Shaping a minibinder against ribonuclease H

A protein surface that mixes oily side chains with charged ones poses a double problem. A partner must cover the nonpolar groups closely while giving any polar group it buries a substitute for water. The site considered here, on ribonuclease H from Eubacteriales, sets leucine, methionine and aromatic rings among lysines and an arginine. The binder is a three-helix protein of 67 residues. Every judgment of binding below rests on the computed interface of a predicted structure, and nothing is measured.

The target sequence is: MAKKYYAVRTGRNPGIYRTWDQCKKQVMGYPAAQYKGFATEEEAQAFMNGGETRTAGDQAGNKGTKLSADFEPDMSRVPEGAALAFVDGSYDISTHRYGCGAVILTKEGQHTISKAFESNEESSLRNVAGEIMGAVSAIEWAIENNLKSLTIYHDYMGVGMWGRGEWKTNLDMTRWYKEFVEDARSSIEINFVKVPAHSGVKYNEMADQLAGKALGIK

The starting binder is: QSPKFIILLEMLDYLREEGPNFSREEFEEVVEEFRRDGDEWLRNGDITPEEAEEFERMLEEIERENQ

Structure prediction before any mutation:
């Protein structure tokens, strides 16, 4: 759900604001600021009065990507034994579970992955954990199906950067992920392609839906 | 430290190390993407306002150094 109200309980000027930019001005650089976004004014007011309410923004990592909805891979140019995978992740704040989605395309057809993961230490990365597990799941599938190469289309830059070893890995999950991809390269060629912001690639949207469906929030 | 702030620090390390190798246009695009990530994570409560302010300060420092 889109957030329409931002409550600042503690900040420069406590109150309810209608835009994130207005709220941000009240909390940036303010020690121990307390704020939260809500879909309704009633929820925001309850927060101001010391109540807790569920926030819609914490459930989905989906963004309004500006679209090139007409991107379509030319499957006739995909080699035998190769796959393309579009991956995405999701997070459910109420259960602290994360989910992954993947759409895998081969010359033989389309395969989809939709998995939910129970709350664990990686839940702190929210949808980033989900997108990592989408990449991992696609790699596992491709190896299990004896593919020779896999190209992973991902939304968050870190998925490719950690997977190629170009970013430091100071967190347990990102370190594990880098090592997983390194190990997997003994079995399969792996390439990463960042999906441009605002592209709206159809298969990326499908992967997003699969990740949310795994958690029951889509 | 928030887990996503640790990621922001990794992003800054990358930008410091590889930024001099980018064209001006590439550098500006990466910086803008990093700013958007930081703003989104602040909005969602993934990082604290203190962490977001520190990230912006370091990013501005890197921008000055890469002129």
């Amino acid at each position: 759900m889109a957030k329409k109200y931002y409550a600042v309980r503690t900040g420069r000027n406590p109150g309810i604001y209608r835009t994130w930019d207005q709220c941000k001005k009240q909390v940036m650089g303010y020690p121990a600021a307390q704020y939260k976004g809500f879909a309704t004014e009633e929820e925001a007011q309850a927060f101001m009065n010391g109540g807790e309410t569920r926030t819609a923004g914490d459930q989905a990592g989906n963004k309004g990507t500006k679209l090139s909805a007409d991107f379509e891979p030319d499957m006739s140019r995909v080699p035998e034994g190769a796959a393309l995978a579009f991956v995405d992740g999701s997070y459910d704040i109420s259960t602290h579970r994360y989910g992954c989605g993947a759409v895998i395309l081969t010359k033989e057809g389309q395969h989809t992955i939709s998995k939910a993961f129970e709350s664990n230490e990686e839940s702190s990365l929210r949808n980033v954990a989900g997108e990592i597990m989408g990449a991992v799941s696609a790699i596992e599938w491709a190896i299990e199906n004896n593919l020779k190469s896999l190209t992973i289309y991902h939304d968050y830059m870190g998925v490719g950067m950690w997977g190629r070893g170009e970013w430091k890995t100071n967190l347990d999950m990102t370190r594990w992920y880098k090592e997983f991809v390194e190990d997997a390269r003994s079995s399969i060629e792996i390439n990463f392609v960042k999906v441009p912001a605002h592209s709206g690639v159809k298969y990326n949207e499908m992967a997003d839906q699969l990740a949310g469906k795994a958690l029951g929030i889509k | 430290q928030s887990p996503k702030f640790i990621i922001l620090l990794e992003m800054l390390d990358y930008l410091r190390e590889e930024g001099p190798n980018f064209s001006r246009e590439e550098f500006e695009e990466v910086v803008e993407e990093f700013r958007r990530d930081g703003d989104e994570w602040l909005r969602n409560g993934d990082i604290t306002p203190e962490e977001a302010e520190e990230f912006e300060r370091m990013l501005e420092e890197i921008e000055r150094e890469n002129q």

The binder's first helix lies along target L125, V128, M161, W162, W167, K168, N170 and L171. Its second helix reaches target Y156, M157 and K194, and the following loop meets R126. The second and third helices also touch a region between target W20 and Y35. Each variant is made from the working design, the best so far, and compared with it.

The model suggests that A52->S, in the binder's third helix, leaves affinity about where it was. The alanine rests against target M28, whereas the more polar serine finds no lasting partner, and the binder shifts. That small contact appears dispensable. The starting sequence remains the working design.

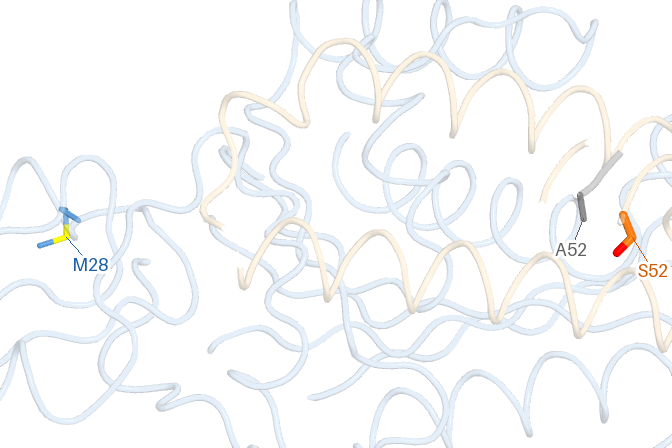
A52->S is shown near target M28, with the old side chain gray, the new one orange and the target blue. In every panel, a dashed line is a polar contact in that particular model; the discussion ignores those that don't recur across predictions.

Introduce E10->M in the first helix and what you get is a steep decline in predicted binding. The glutamate hydrogen-bonds to target W162 and the backbone of N170, and lies against K168. With methionine, the binder cannot be placed reliably. A likely reason is that methionine, though similar in length, cannot accept hydrogen bonds as a carboxylate does. E10 stays.

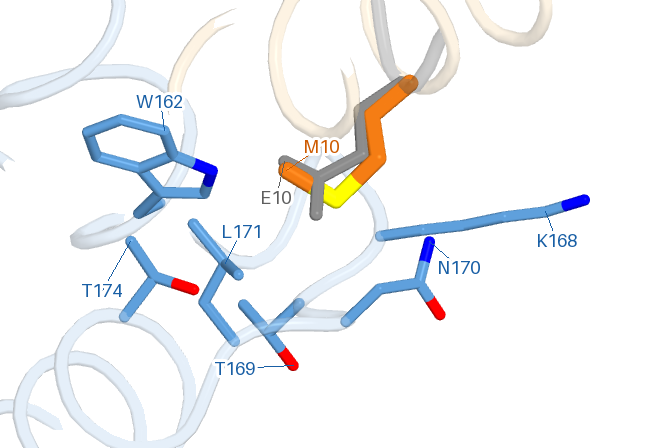
E10->M is laid onto the earlier pose among target W162, K168, T169, N170, L171 and T174.

The E50->Y variant looks, in prediction, like neither a better nor a worse binder than the working design. This third-helix glutamate hydrogen-bonds to the backbone of target A32, while tyrosine only grazes G29. Binder E53 settles against G29, and binder P3 loses target L171. The exchange is not kept.

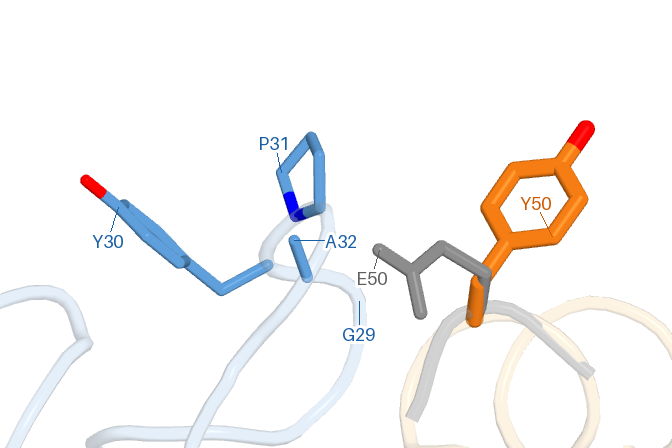
E50->Y is shown with target G29, Y30, P31 and A32.

The model suggests that I47->R, in the loop after the second helix, lowers affinity. Isoleucine just brushes target Y35; arginine holds no consistent contact, and the binder moves. So faint a contact hardly explains the loss, though a new charge might disturb the loop itself. I47 is retained.

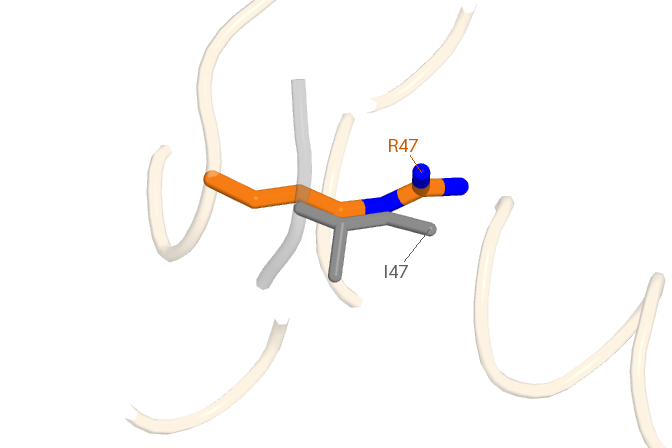
I47->R is shown with no target residue near enough to draw.

Introduce D46->N + E53->K and the computed result is a decline in binding. Loop residue D46 forms a salt bridge with target R126, which neutral asparagine merely leans on. In the third helix, lysine loses the light touch of E53 on target M28 and G29, and the pose changes. The missing ion pair is a plausible cause, but the charge reversal may contribute. Neither mutation is kept.

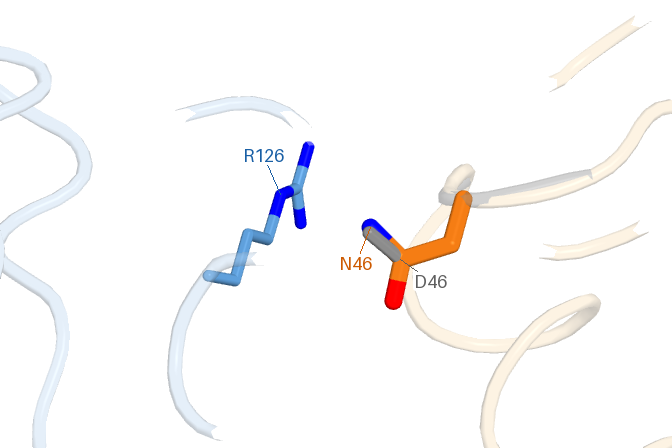
D46->N is shown beside target R126, with the old binder laid onto the new pose.

The P3->A + E53->N variant looks about equal to the working design in modelled binding. At the start of the first helix, alanine keeps proline's contact with target S124 but not L171. N53 lets go of target M28 and G29. Binder I7 gains target Y156, while binder N44 loses a backbone hydrogen bond to R126. These changes may be minor or may cancel, and the working design stands.

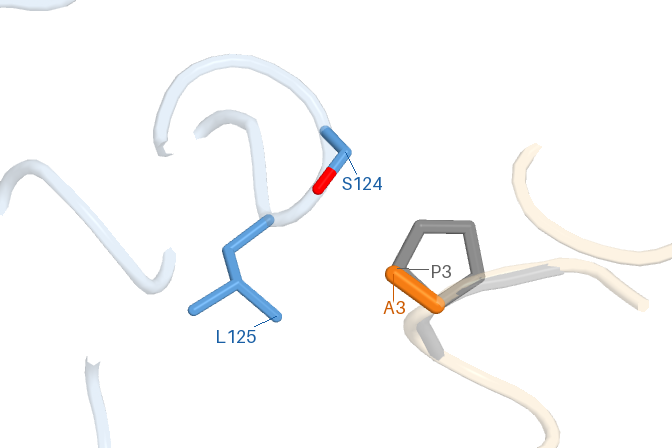
P3->A is shown with target S124 and L125, with the old binder laid onto the new pose.

The model suggests that K4->F + Y14->W, both in the first helix, leaves affinity much higher than before. Phenylalanine meets the same target residues as lysine, L125 and V128, but offers these aliphatic groups an uncharged ring. Tryptophan keeps tyrosine's contacts with target M161 and W167 and extends to M157. Both plausibly bury more nonpolar surface, although their shares cannot be separated. This variant becomes the working design.

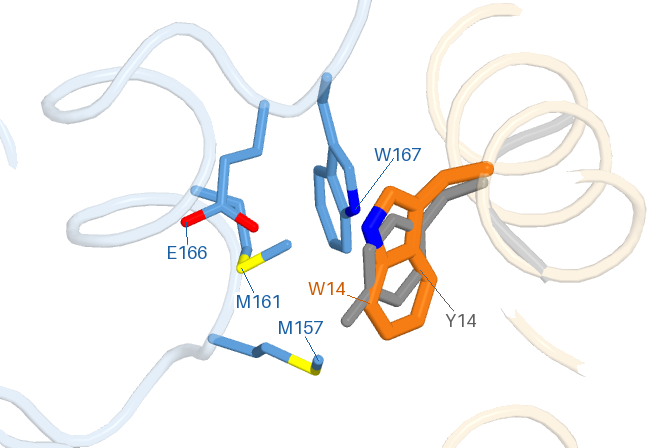
Y14->W is shown among target M157, M161, E166 and W167, with the old binder laid onto the new pose.

Introduce E28->D in the binder's second helix and there is no real shift in predicted binding. Neither acid engages the target steadily, so shortening the side chain probably matters little. Binder W14 picks up target E166 without evident benefit, and the mutation is set aside.

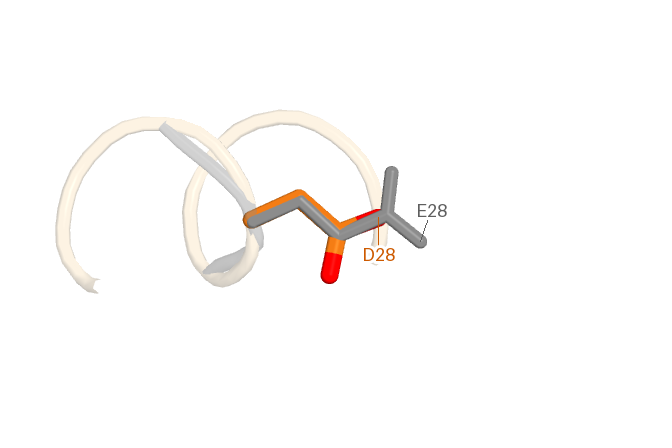
E28->D is shown in overlay, with no target residue near enough to draw.

The F4->L + W14->N variant is predicted to be a much poorer binder than the working design. Leucine touches target L125 but misses V128. Asparagine keeps target W167 and hydrogen-bonds to the backbone of K168, yet abandons M157 and M161. Among other rearrangements, binder E10 loses its hydrogen bond to W162. The new polar bond apparently cannot repay these losses, and both rings stay.

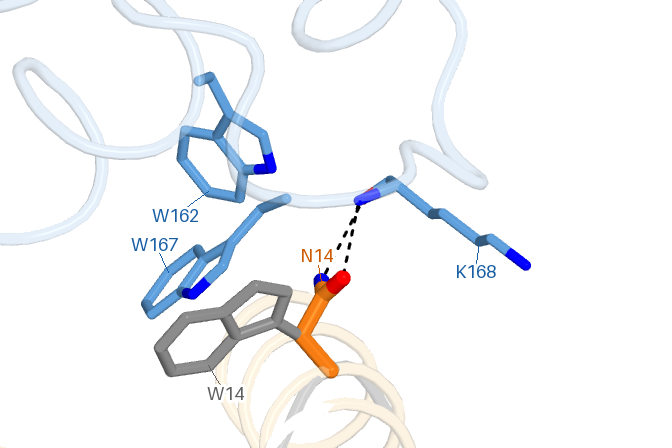
W14->N is shown in overlay with target W162, W167 and K168.

The model suggests that N21->I, at the end of the first helix, leaves affinity lower than before. Neither side chain has a stable partner on the target, so the contacts do not explain this result. N21 remains.

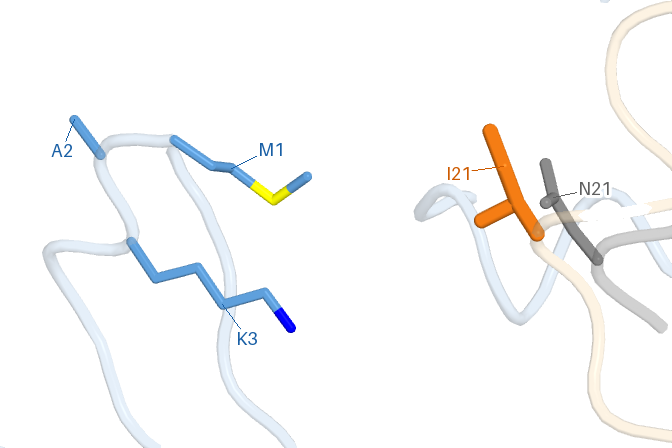
N21->I is shown near target M1, A2 and K3.

Introduce E10->D + W14->Y and binding is expected to decline. Aspartate retains the charge and a hydrogen bond to target N170, but lacks glutamate's bonds to W162 and the N170 backbone. Tyrosine holds target M161 and W167 without reaching M157. Reduced reach at either position could be responsible, and the pair is dropped.

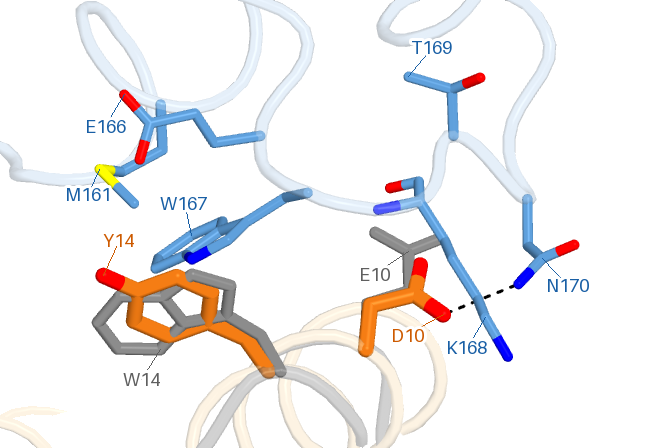
E10->D + W14->Y is shown in overlay with target M161, E166, W167, K168, T169 and N170.

The N21->W variant looks no better and no worse than the working design in the prediction, and is not adopted. Tryptophan, like asparagine, makes no persistent target contact. Its tolerance here argues that bulk or hydrophobicity alone does not account for the isoleucine result.

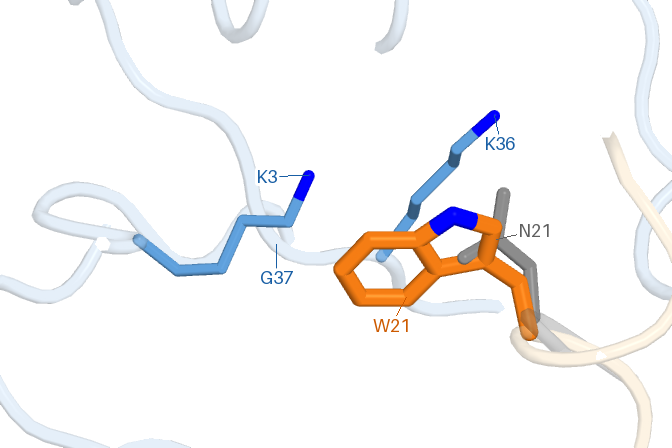
N21->W is shown in overlay near target K3, K36 and G37.

The model suggests that E10->S leaves affinity far lower. Serine only skims target K168 and N170, and the hydrogen bonds to W162 and N170 disappear. Taken with methionine and aspartate, this implies that the position needs both a carboxylate and the length to deliver it. The working design keeps E10.

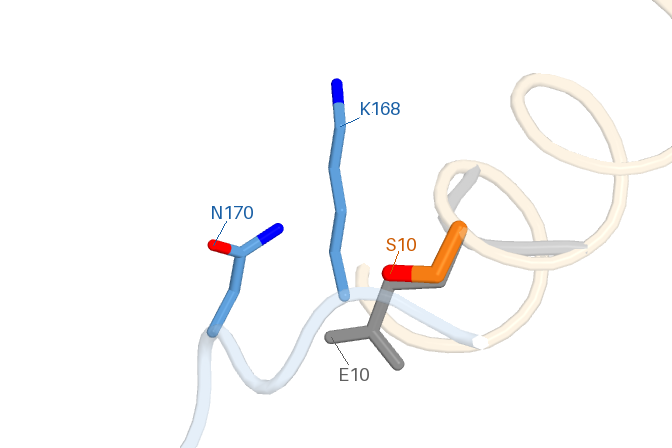
E10->S is shown in overlay beside target K168 and N170.

Introduce F4->L + N21->Q and what you get is a large fall in computed binding. Leucine here touches both target L125 and V128, as phenylalanine does, and position 21 still has no steady partner. However, binder P3 loses target L171, and binder E10 loses its hydrogen bond to W162. The smaller side chain may seat the helix less well, but an effect of glutamine cannot be excluded. Both mutations are discarded.

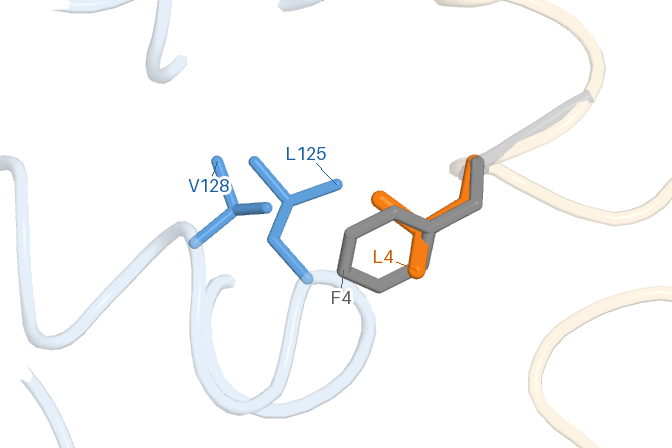
F4->L is shown in overlay against target L125 and V128.

The F4->Y + W14->Y variant looks, as modelled, like a much weaker binder than the working design. Y4 still lies against target L125 and V128 and adds hydrogen bonds to their backbone. Y14 gives up target M157, and binder D46 fits less closely against R126. A buried hydroxyl must shed water, so its new bonds may bring no net gain, although the smaller ring at 14 could share the blame. F4 and W14 stay.

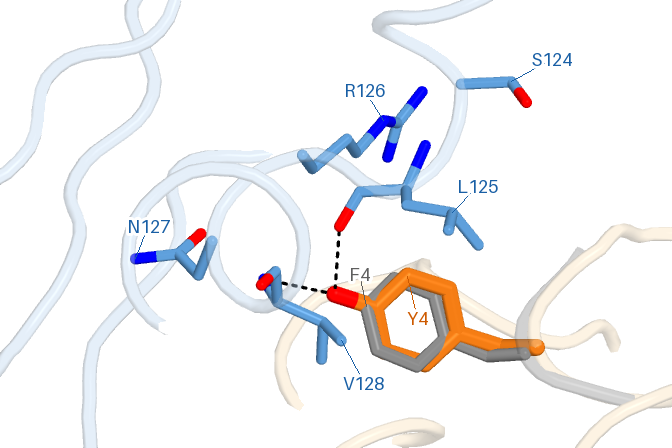
F4->Y is shown in overlay with target S124, L125, R126, N127 and V128.

The model suggests that M11->Q, in the first helix, raises affinity. Methionine rests on target W167; glutamine preserves that contact and adds a hydrogen bond to target Y156. The gain probably comes from placing an amide beside a polar partner while keeping a side chain of similar length against the ring. Q11 joins the working design.

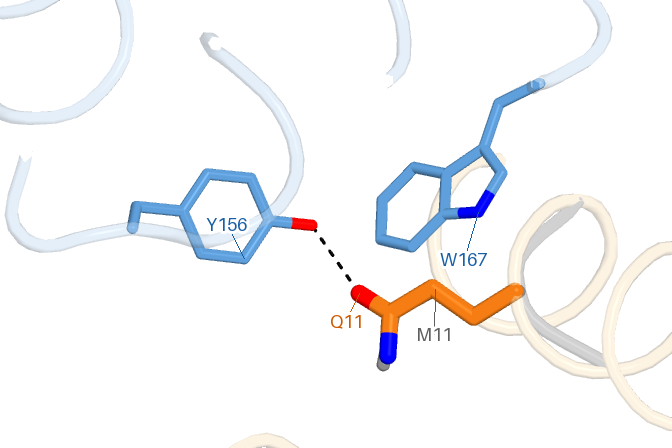
M11->Q is shown with target Y156 and W167.

Introduce D13->E in the first helix and predicted binding hardly moves. Either acid forms a salt bridge with target K168. The longer glutamate also lies along the lysine, the binder repositions, and binder E26 meets target W20. The ion pair seems to tolerate either length, and D13 is retained.

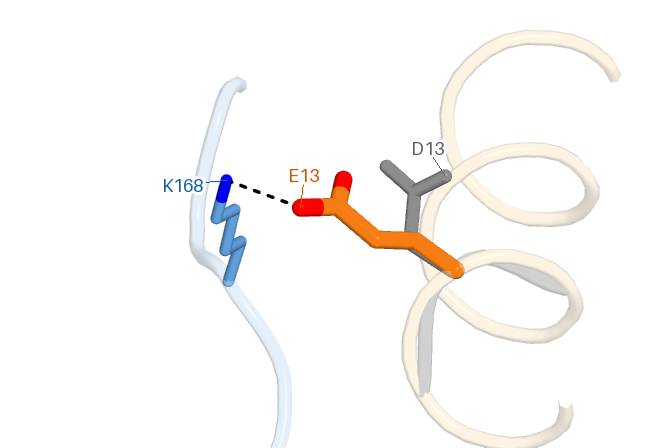
D13->E is shown in overlay beside target K168.

The F34->W + E60->T variant is expected to bind much less well than the working design. In the second helix, tryptophan touches target M157 and W167 just as phenylalanine does, but the pose changes. Position 60, in the third helix, has no regular target contact in either form. The larger ring may crowd the site, or threonine may weaken its helix; the contacts do not decide between these. Neither mutation is kept.

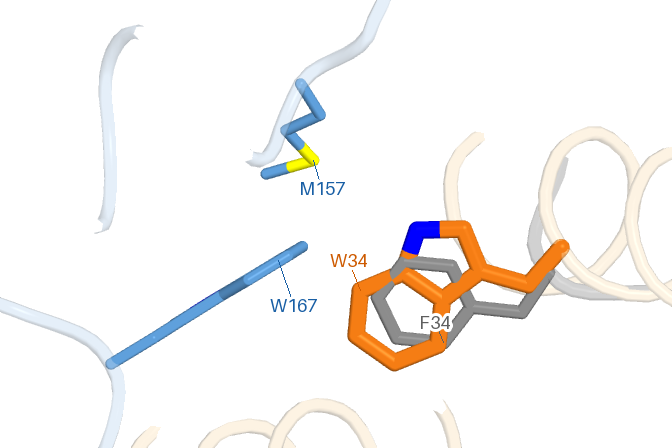
F34->W is shown in overlay against target M157 and W167.

The best design overall carries K4->F + M11->Q + Y14->W. It is predicted to bind far better than the start, through a confidently modelled interface.

Its sequence is: QSPFFIILLEQLDWLREEGPNFSREEFEEVVEEFRRDGDEWLRNGDITPEEAEEFERMLEEIERENQ

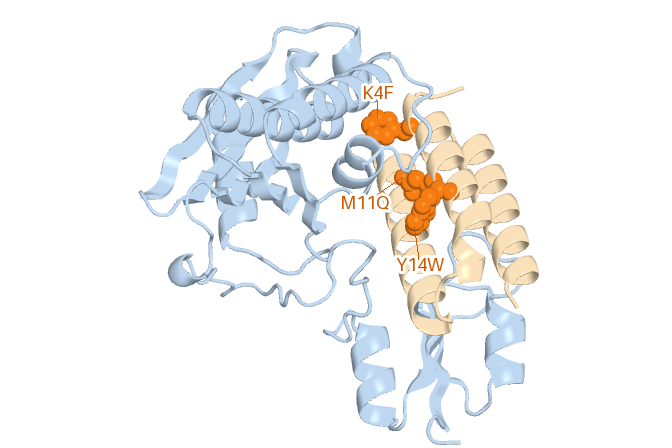
The final complex is shown with the target pale blue, the binder pale orange and the side chains that differ from the start as orange spheres.

The predictions favor a binder whose first helix combines broad nonpolar contacts with well-placed polar groups. They prefer phenylalanine at 4 against target L125 and V128 together with tryptophan at 14 against M161 and W167, although neither is tested alone. Between these, position 10 calls for glutamate, bonding to target W162 and the N170 backbone, and position 11 for glutamine, bonding to Y156. Either acid at 13 pairs with target K168.

Binder I6 and I7 cover target L171, binder F34 meets M157 and W167, and binder W41 meets Y156. Binder E33 and D46 form salt bridges with target K194 and R126. These contacts complete the interface, though their separate contributions are unknown. The early contacts between target W20 and Y35 are absent from the final interface, and no third-helix mutation brings a predicted gain.

The predictions argue against shortening or neutralizing binder E10, and against arginine at 47 or isoleucine at 21. On the less certain evidence of paired mutations, they also disfavor leucine or tyrosine at 4, smaller residues at 14, tryptophan at 34 and loss of the charge at 46. An added hydrogen bond appears most useful when the existing packing survives.